# Side-chain swaps in a nanobody against a HicB family antitoxin

A tryptophan is the most distinctive residue of this site on the target, a HicB family antitoxin from a type II toxin-antitoxin system. Its broad ring lies on a strand, and the site extends from there across a short loop to one face of a helix.

Target sequence: MNNSYTAVIKQEDDCWIGWIEEISGVNCQKKSREELMETLKVTLEEAVKFNRQDAITSAGTGYYEEQIAL

Starting nanobody (VHH): EVQLLESGGGLVQPGGSLRLSCAASGFIFRYAHMSWVRQAPGKGPEWVSGINPDGSKTYYARSVEGRFTISRDNSKNTLYLQMNSLRAEDTAVYYCAKVDFLFARQSLEFIEHRGQGTLVTVSS

The predicted pose of the binder on its target:
């Protein structure tokens, strides 16, 4: 399933801060908005990969995967 | 620029306690996930503990759970690690780390910055 995700971004002082509404645990800070968006994208991709692997590891053996459309 | 300065290491007997501190600057501390990482002599780095920005979620490696407590004071831009019931295998250089992703079973891949470290030696 290809999902779109929503970044919350803000500027405070000379720093750009961002996180992802749908994925807890992602939080990045960069000096520019462009750097922040790039870092959020890379971090989000890796975080989704880790969350998927963790879910499968927790299931052990004998599991199924099915898509859920929202 | 991000700066992380660890302190509080030293020599301590098995069963003893130490409290490590990490002074943070160059970023907005209260928005950052933070971790402690350690590296024993001749070994690779090991994740120890992590904490989210407001301190409401804390995570520990299995090897330290129940003995170590991570905490933070956002008003002082300081991260802490209270280490109790210390063992010889806890001997390591301890590093404060700013991380981009905090997960319950953390890996080292998400460390953005770390400090120079503080040495903890547990020996009788």

All structures and outcomes here come from comparing computed models, and none was measured. Numbering runs sequentially along each chain, without an antibody scheme.

In the starting model, the binder's CDR1 loop covered the strands, with its Tyr31 against target Trp19. In CDR3, binder Asp100 and Leu102 paired backbone to backbone with target Asn27 and Gly25. Binder Phe101 sat between the target's loop and helix, while binder Phe103, Arg105 and Phe110 lay along that helix.

## 1. F101I + R105K

The first candidate, F101I + R105K, came out behind the start in the prediction. Binder Phe101 had touched target Gly25, Val26 and Ala47, whereas isoleucine met only the helix, at Thr43, Glu46 and Ala47. Lysine kept the charge of binder Arg105 but lost its salt bridge to target Asp54. Either swap could have been responsible.

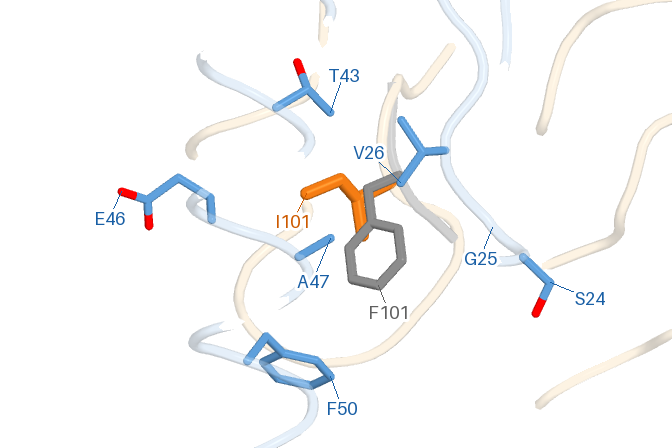
F101I near target Gly25, Val26 and Ala47, with the old side chain gray, the new one orange and target residues blue. In every panel, a dashed line is a polar contact in that particular model; only those that persist from model to model count as bonds in the text.

## 2. V99M + Q106G

With V99M + Q106G in CDR3, predicted binding was improved. Binder position 99 only grazed target Asn27 before and after, and position 106 never had a steady partner. Elsewhere, binder Glu112 lost its salt bridge to target Lys30. The contacts do not explain the gain. Both swaps were carried forward into the best design so far.

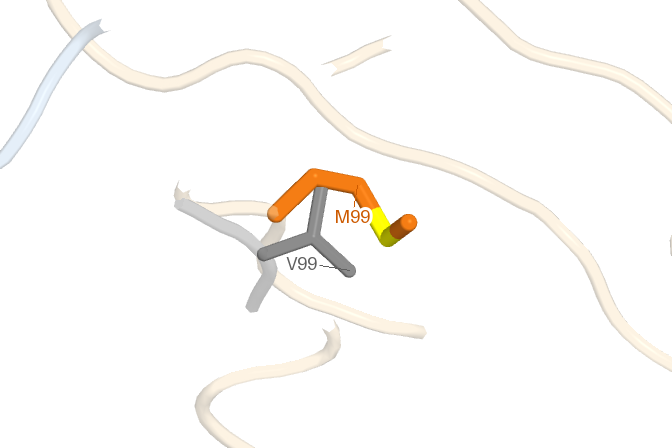
V99M, with no target residue near enough to be drawn.

## 3. F27Y

F27Y left predicted binding essentially unchanged and was not kept. Both rings at this CDR1 position rested against target Gln29. Tyrosine's hydroxyl found no hydrogen-bonding partner on the target, which suggests that the shared ring provided whatever this position contributed.

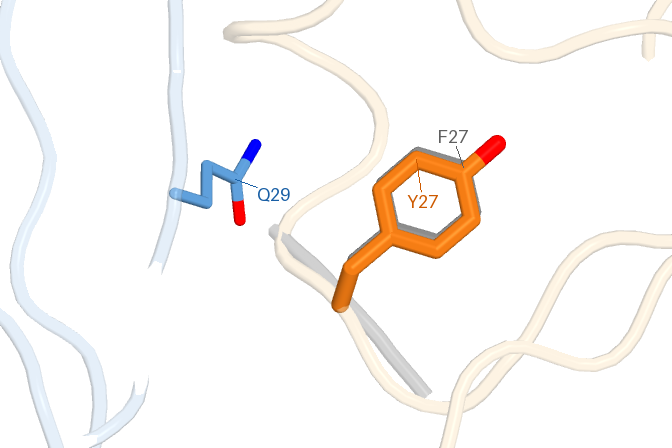
F27Y beside target Gln29.

## 4. F101R + R105G

Predicted binding was reduced by F101R + R105G. Binder Arg101 still lay against target Gly25, Val26 and Ala47, and added hydrogen bonds to target Asn51 and the Ser24 backbone. Glycine at binder 105 removed the salt bridge to target Asp54. Partly burying a charge may have cost more than the new bonds repaid, although the two swaps cannot be separated.

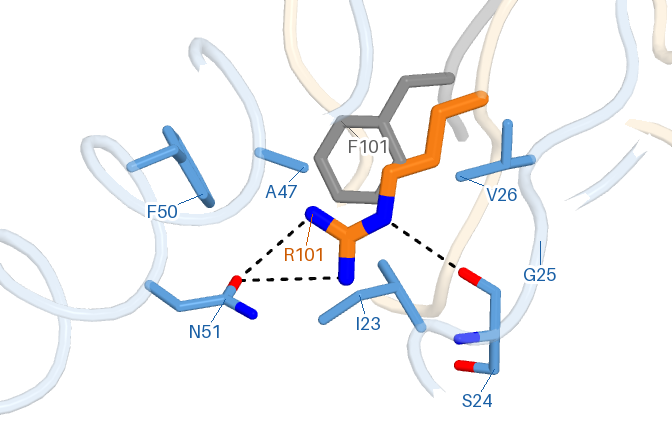
F101R among target Ser24, Gly25, Val26, Ala47 and Asn51.

## 5. F103G

F103G came out ahead in the prediction and joined the best design so far. The binder's ring had leaned on Phe50 and Asp54 of the target helix, while glycine made no lasting contact. Lost packing does not explain a gain. Possibly glycine's flexible backbone eased strain in CDR3 next to the segment that paired with the target.

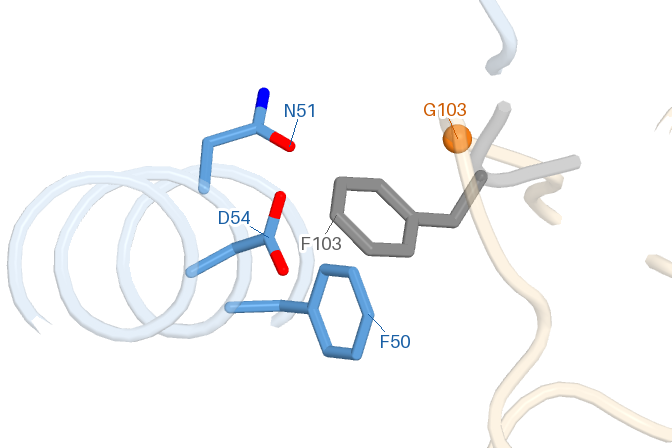
F103G near target Phe50, Asn51 and Asp54.

## 6. I28K + R105V

The candidate I28K + R105V finished about level in the prediction and was set aside. In CDR1, lysine kept isoleucine's packing against target Glu12 and Ile17, reached Cys15 and formed a salt bridge with Asp13. In CDR3, valine gave up arginine's bridge to target Asp54 and only brushed Phe50. A gain may have offset a loss, or neither swap mattered much.

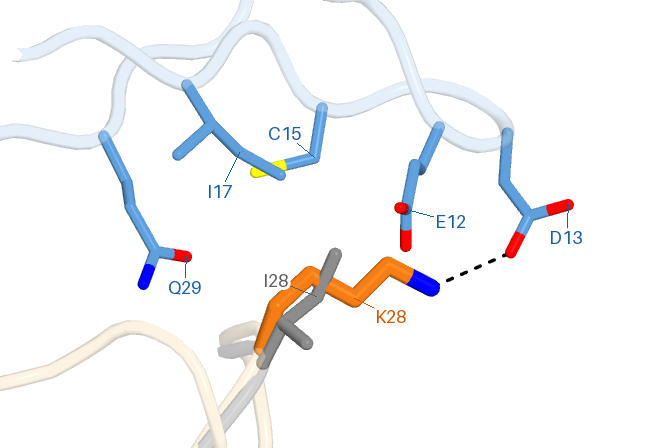
I28K with target Glu12, Asp13, Cys15 and Ile17.

## 7. Y31L

Y31L reduced predicted binding. Binder Tyr31 had hydrogen-bonded to target Lys10 and Glu12 while packing against Glu12, Ile17 and Trp19. Leucine retained only the backbone hydrogen bond to target Asn27. A shorter, purely hydrophobic side chain apparently could not serve a patch that mixes nonpolar surface with charged groups.

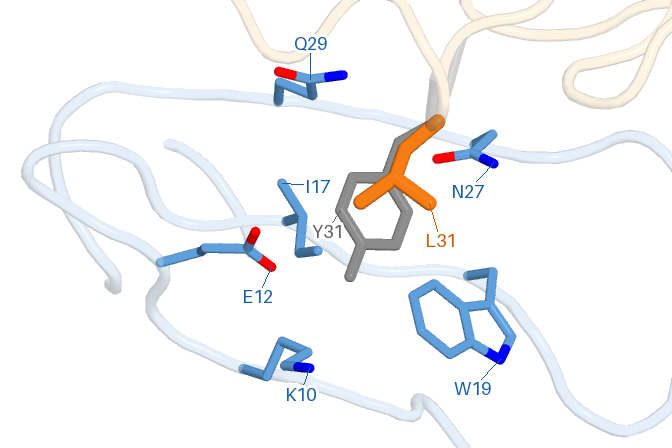
Y31L facing target Lys10, Glu12, Ile17 and Trp19.

## 8. F27Y + F101W

F27Y + F101W fell far behind in the prediction. Binder Tyr27 stayed against target Gln29. Binder Trp101 kept phenylalanine's contacts, which by now included target Phe50, and added packing with target Asn51 and a hydrogen bond to the Ser24 backbone. Since F27Y alone had been neutral earlier, tryptophan was the likelier cause. Its extra contacts do not explain the loss, but the larger ring may have fitted poorly.

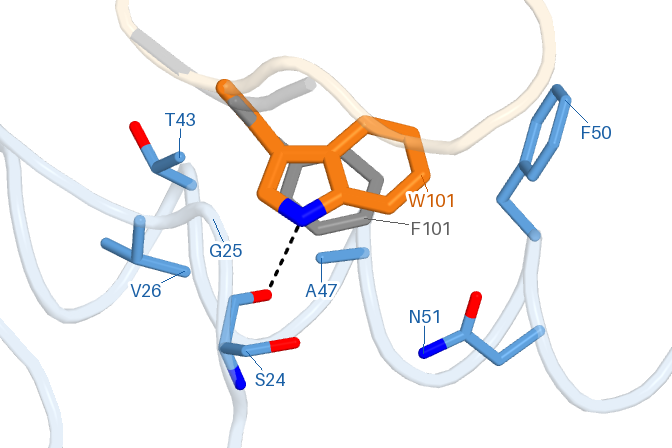
F101W among target Ser24, Val26, Ala47, Phe50 and Asn51.

## 9. Y31Q

With Y31Q, predicted binding was greatly reduced. The candidate could not be placed reliably on the target, so its contacts are unknown. Glutamine can form hydrogen bonds, but it lacks the flat ring that tyrosine laid against target Ile17 and Trp19, a plausible reason for the loss.

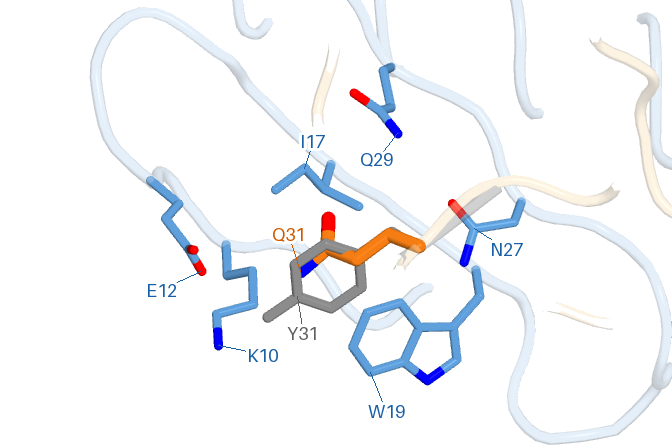
Y31Q laid onto the earlier design's pose, near target Lys10, Glu12 and Trp19.

## 10. F101L

The single swap F101L came out far behind in the prediction. Leucine still touched target Gly25, Val26 and Ala47 but no longer reached Phe50. Binder Ser107 and Phe110 also lost contact with target Phe50, and Phe110 with target Ala47. The ring at binder 101 therefore seemed to help seat the rest of CDR3 on the helix.

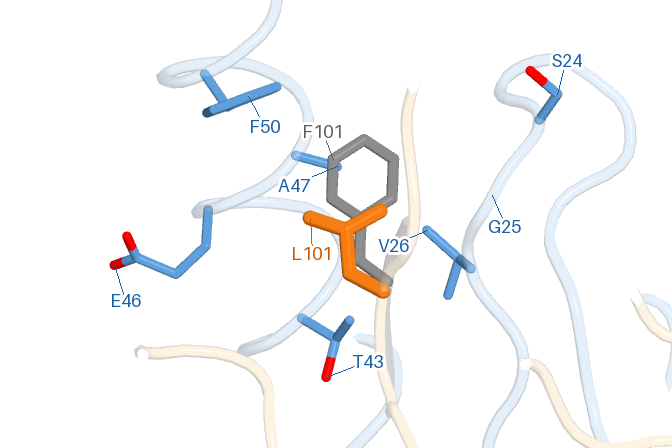
F101L beside target Gly25, Val26, Ala47 and Phe50.

## 11. F27E

F27E sharply reduced predicted binding. Glutamate lost the ring's contact with target Gln29 and found no stable replacement. Other contacts shifted too: binder Ile28 moved from target Ile17 to Cys15, and binder Asp100 left target Cys28. Given that tyrosine was tolerated, an aromatic ring here may both cover the target's glutamine and support the shape of CDR1.

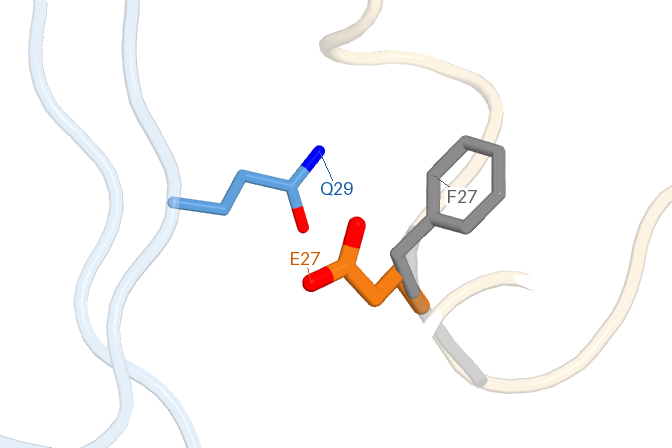
F27E next to target Gln29.

## 12. A32S + S107L

The prediction put A32S + S107L behind the best design so far. In CDR1, serine skimmed target Gln29 just as alanine had, and in CDR3, leucine met target Phe50 just as serine had. One swap added polarity and the other bulk, but the unchanged contacts do not reveal which was costly.

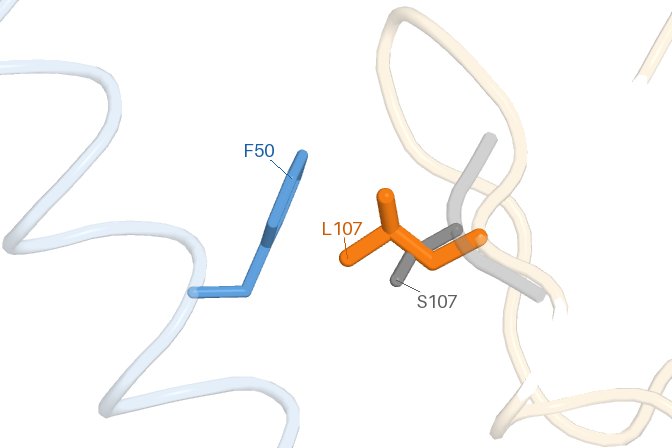
S107L beside target Phe50.

## 13. Y31F + D100E

For Y31F + D100E, predicted binding was reduced. Binder Phe31 packed broadly, from target Ile17 and Trp19 to Gln29, but without a hydroxyl it lost the hydrogen bonds to target Lys10 and Glu12. Binder Glu100 preserved the backbone pairing with target Asn27 while losing contact with Cys28. The missing hydroxyl is a reasonable suspect, though the longer acid may share the blame.

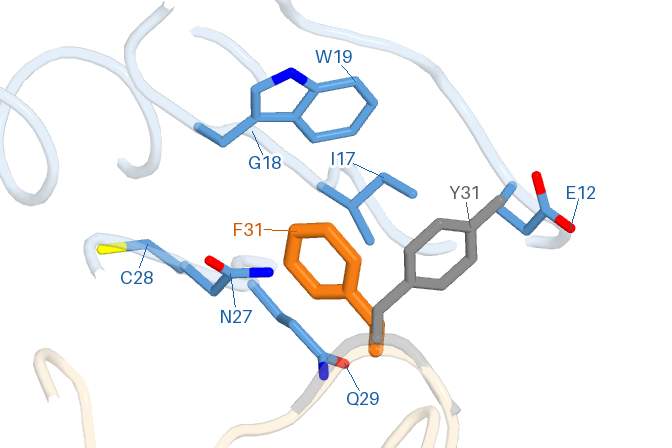
Y31F with target Glu12, Ile17, Trp19 and Gln29.

## 14. F101I

Tried alone, F101I ended far behind in the prediction. No dependable pose emerged to show what replaced the ring's contacts with the target's loop and helix. Together with the leucine candidate, this suggests that hydrophobicity was insufficient at binder 101, and that phenylalanine's flat shape and reach mattered.

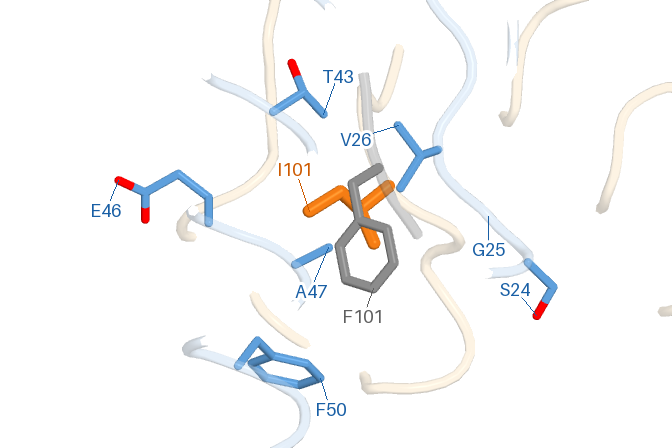
F101I near target Gly25, Val26, Ala47 and Phe50.

## 15. D100G + E109D

D100G + E109D lowered predicted binding. Glycine kept the backbone hydrogen bond to target Asn27 but lost aspartate's packing against target Cys28. Shortening binder Glu109 drew its negative charge away from target Glu46, which would ordinarily help. The lost packing or a looser CDR3 backbone may have outweighed that relief, but neither swap was tested alone.

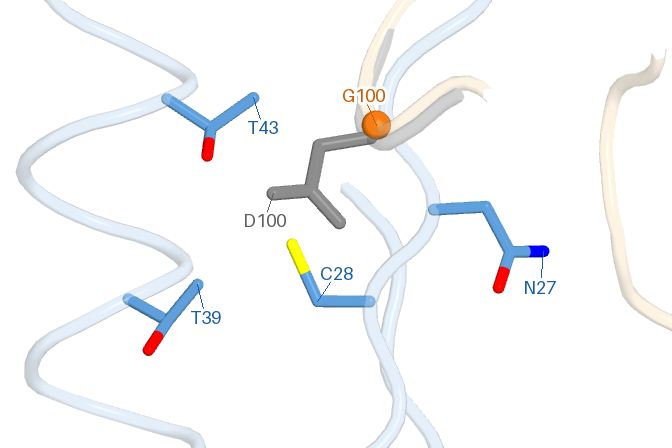
D100G near target Asn27, Cys28, Thr39 and Thr43.

## 16. I28H + H33T

Predicted binding was about the same with I28H + H33T, and neither swap was retained. Binder His28 added contact with target Cys15 and a hydrogen bond to the Glu12 backbone. At binder 33, threonine traded histidine's contacts with target Gly25 for a hydrogen bond to target Asn27, which lost its backbone bond with binder Tyr31. These CDR1 exchanges may have roughly cancelled.

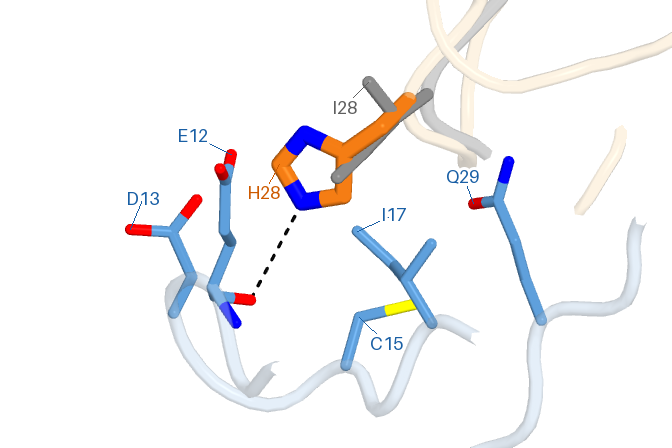
I28H among target Glu12, Cys15, Ile17 and Gln29.

## 17. H33N + L102H

H33N + L102H improved predicted binding and became the best design so far. Binder Asn33 kept the hydrogen bond to the target's Gly25 backbone and also bonded to and packed against Asn27. Binder His102 preserved leucine's backbone pairing with target Gly25. Meanwhile, binder Ile28 left target Ile17, and binder Tyr31 lost its backbone bond to target Asn27. An amide bridging two loop residues could explain the gain, but His102 may also have contributed.

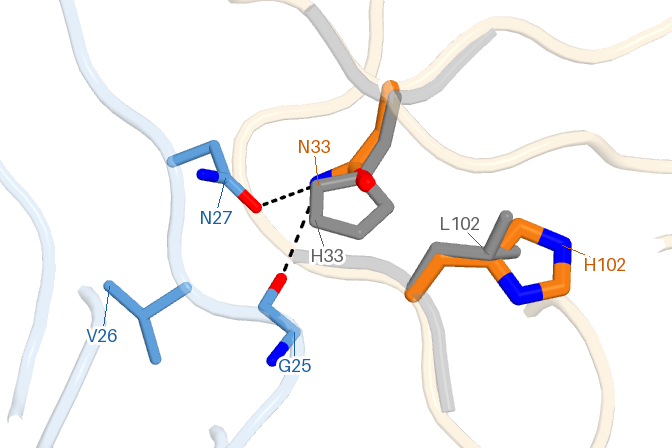
H33N + L102H beside target Gly25, Val26 and Asn27.

## 18. I28M

I28M made no clear difference to predicted binding and was not adopted. Methionine kept the packing with target Glu12 and Cys15 and the backbone hydrogen bond to Gln29, against which it now also rested. As with lysine and histidine, the tolerance may reflect a backbone bond that many side chains can share.

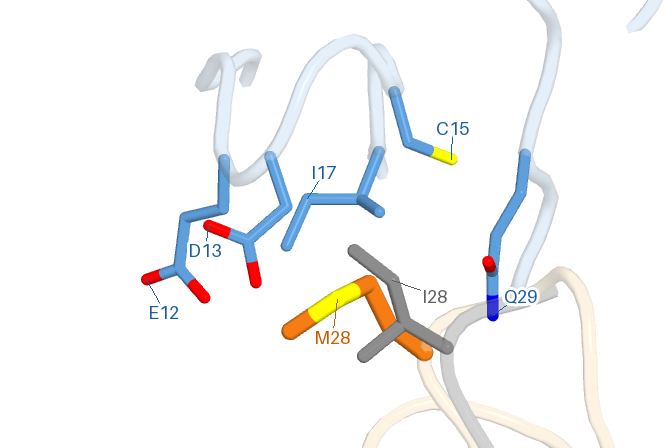
I28M with target Glu12, Cys15 and Gln29.

## 19. Y31S

Y31S came out far behind in the prediction. The modelled placement was too uncertain for contacts to be read. Serine has a hydroxyl but holds it close to the backbone, so it could probably neither reach target Lys10 and Glu12 nor cover Ile17 and Trp19 as tyrosine had.

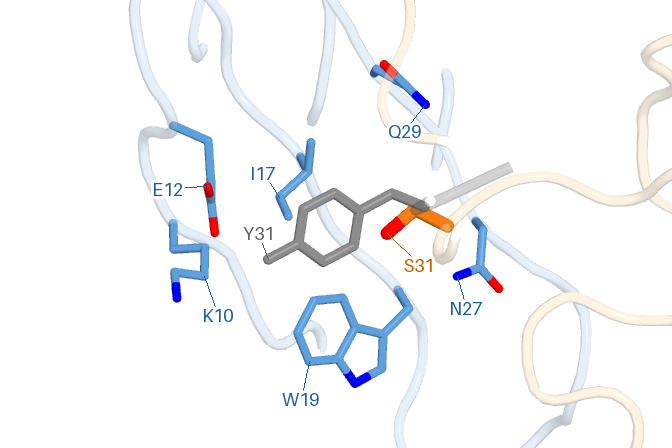
Y31S superimposed on the earlier design's pose, near target Lys10, Glu12, Ile17 and Trp19.

## What this target wants from a binder

The best design overall carried H33N + V99M + L102H + F103G + Q106G. It came out far ahead of the start in the prediction, with a confidently modelled interface.

Final sequence: EVQLLESGGGLVQPGGSLRLSCAASGFIFRYANMSWVRQAPGKGPEWVSGINPDGSKTYYARSVEGRFTISRDNSKNTLYLQMNSLRAEDTAVYYCAKMDFHGARGSLEFIEHRGQGTLVTVSS

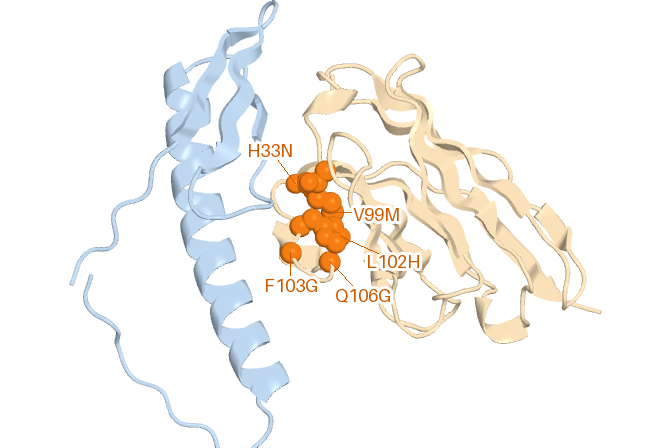
The final complex, with the target pale blue, the binder pale orange and side chains that differ from the start as orange spheres.

The predictions favored two aromatic anchors on the binder. Tyr31 combined a ring for target Ile17 and Trp19 with hydrogen bonds to Lys10 and Glu12. Phe101 spanned target Gly25 and Val26 in the loop and Ala47 and Phe50 in the helix. Every candidate that replaced either anchor fell behind.

Around them, the models favored an aromatic ring at binder 27, aspartate at 100 and glycine at 103. Binder Asn33 with His102, and Met99 with Gly106, were supported only as pairs. The final interface also retained backbone pairing at binder 100 and 102, helix packing by binder Ser107 and Phe110, and salt bridges from binder Arg30 and Arg105 to target Glu12 and Asp54, respectively. Binder position 28 accepted varied side chains.

The predictions argued against an acid at binder 27, a nonaromatic residue at 31, and an aliphatic, charged or larger side chain at 101, even when the replacement made additional contacts.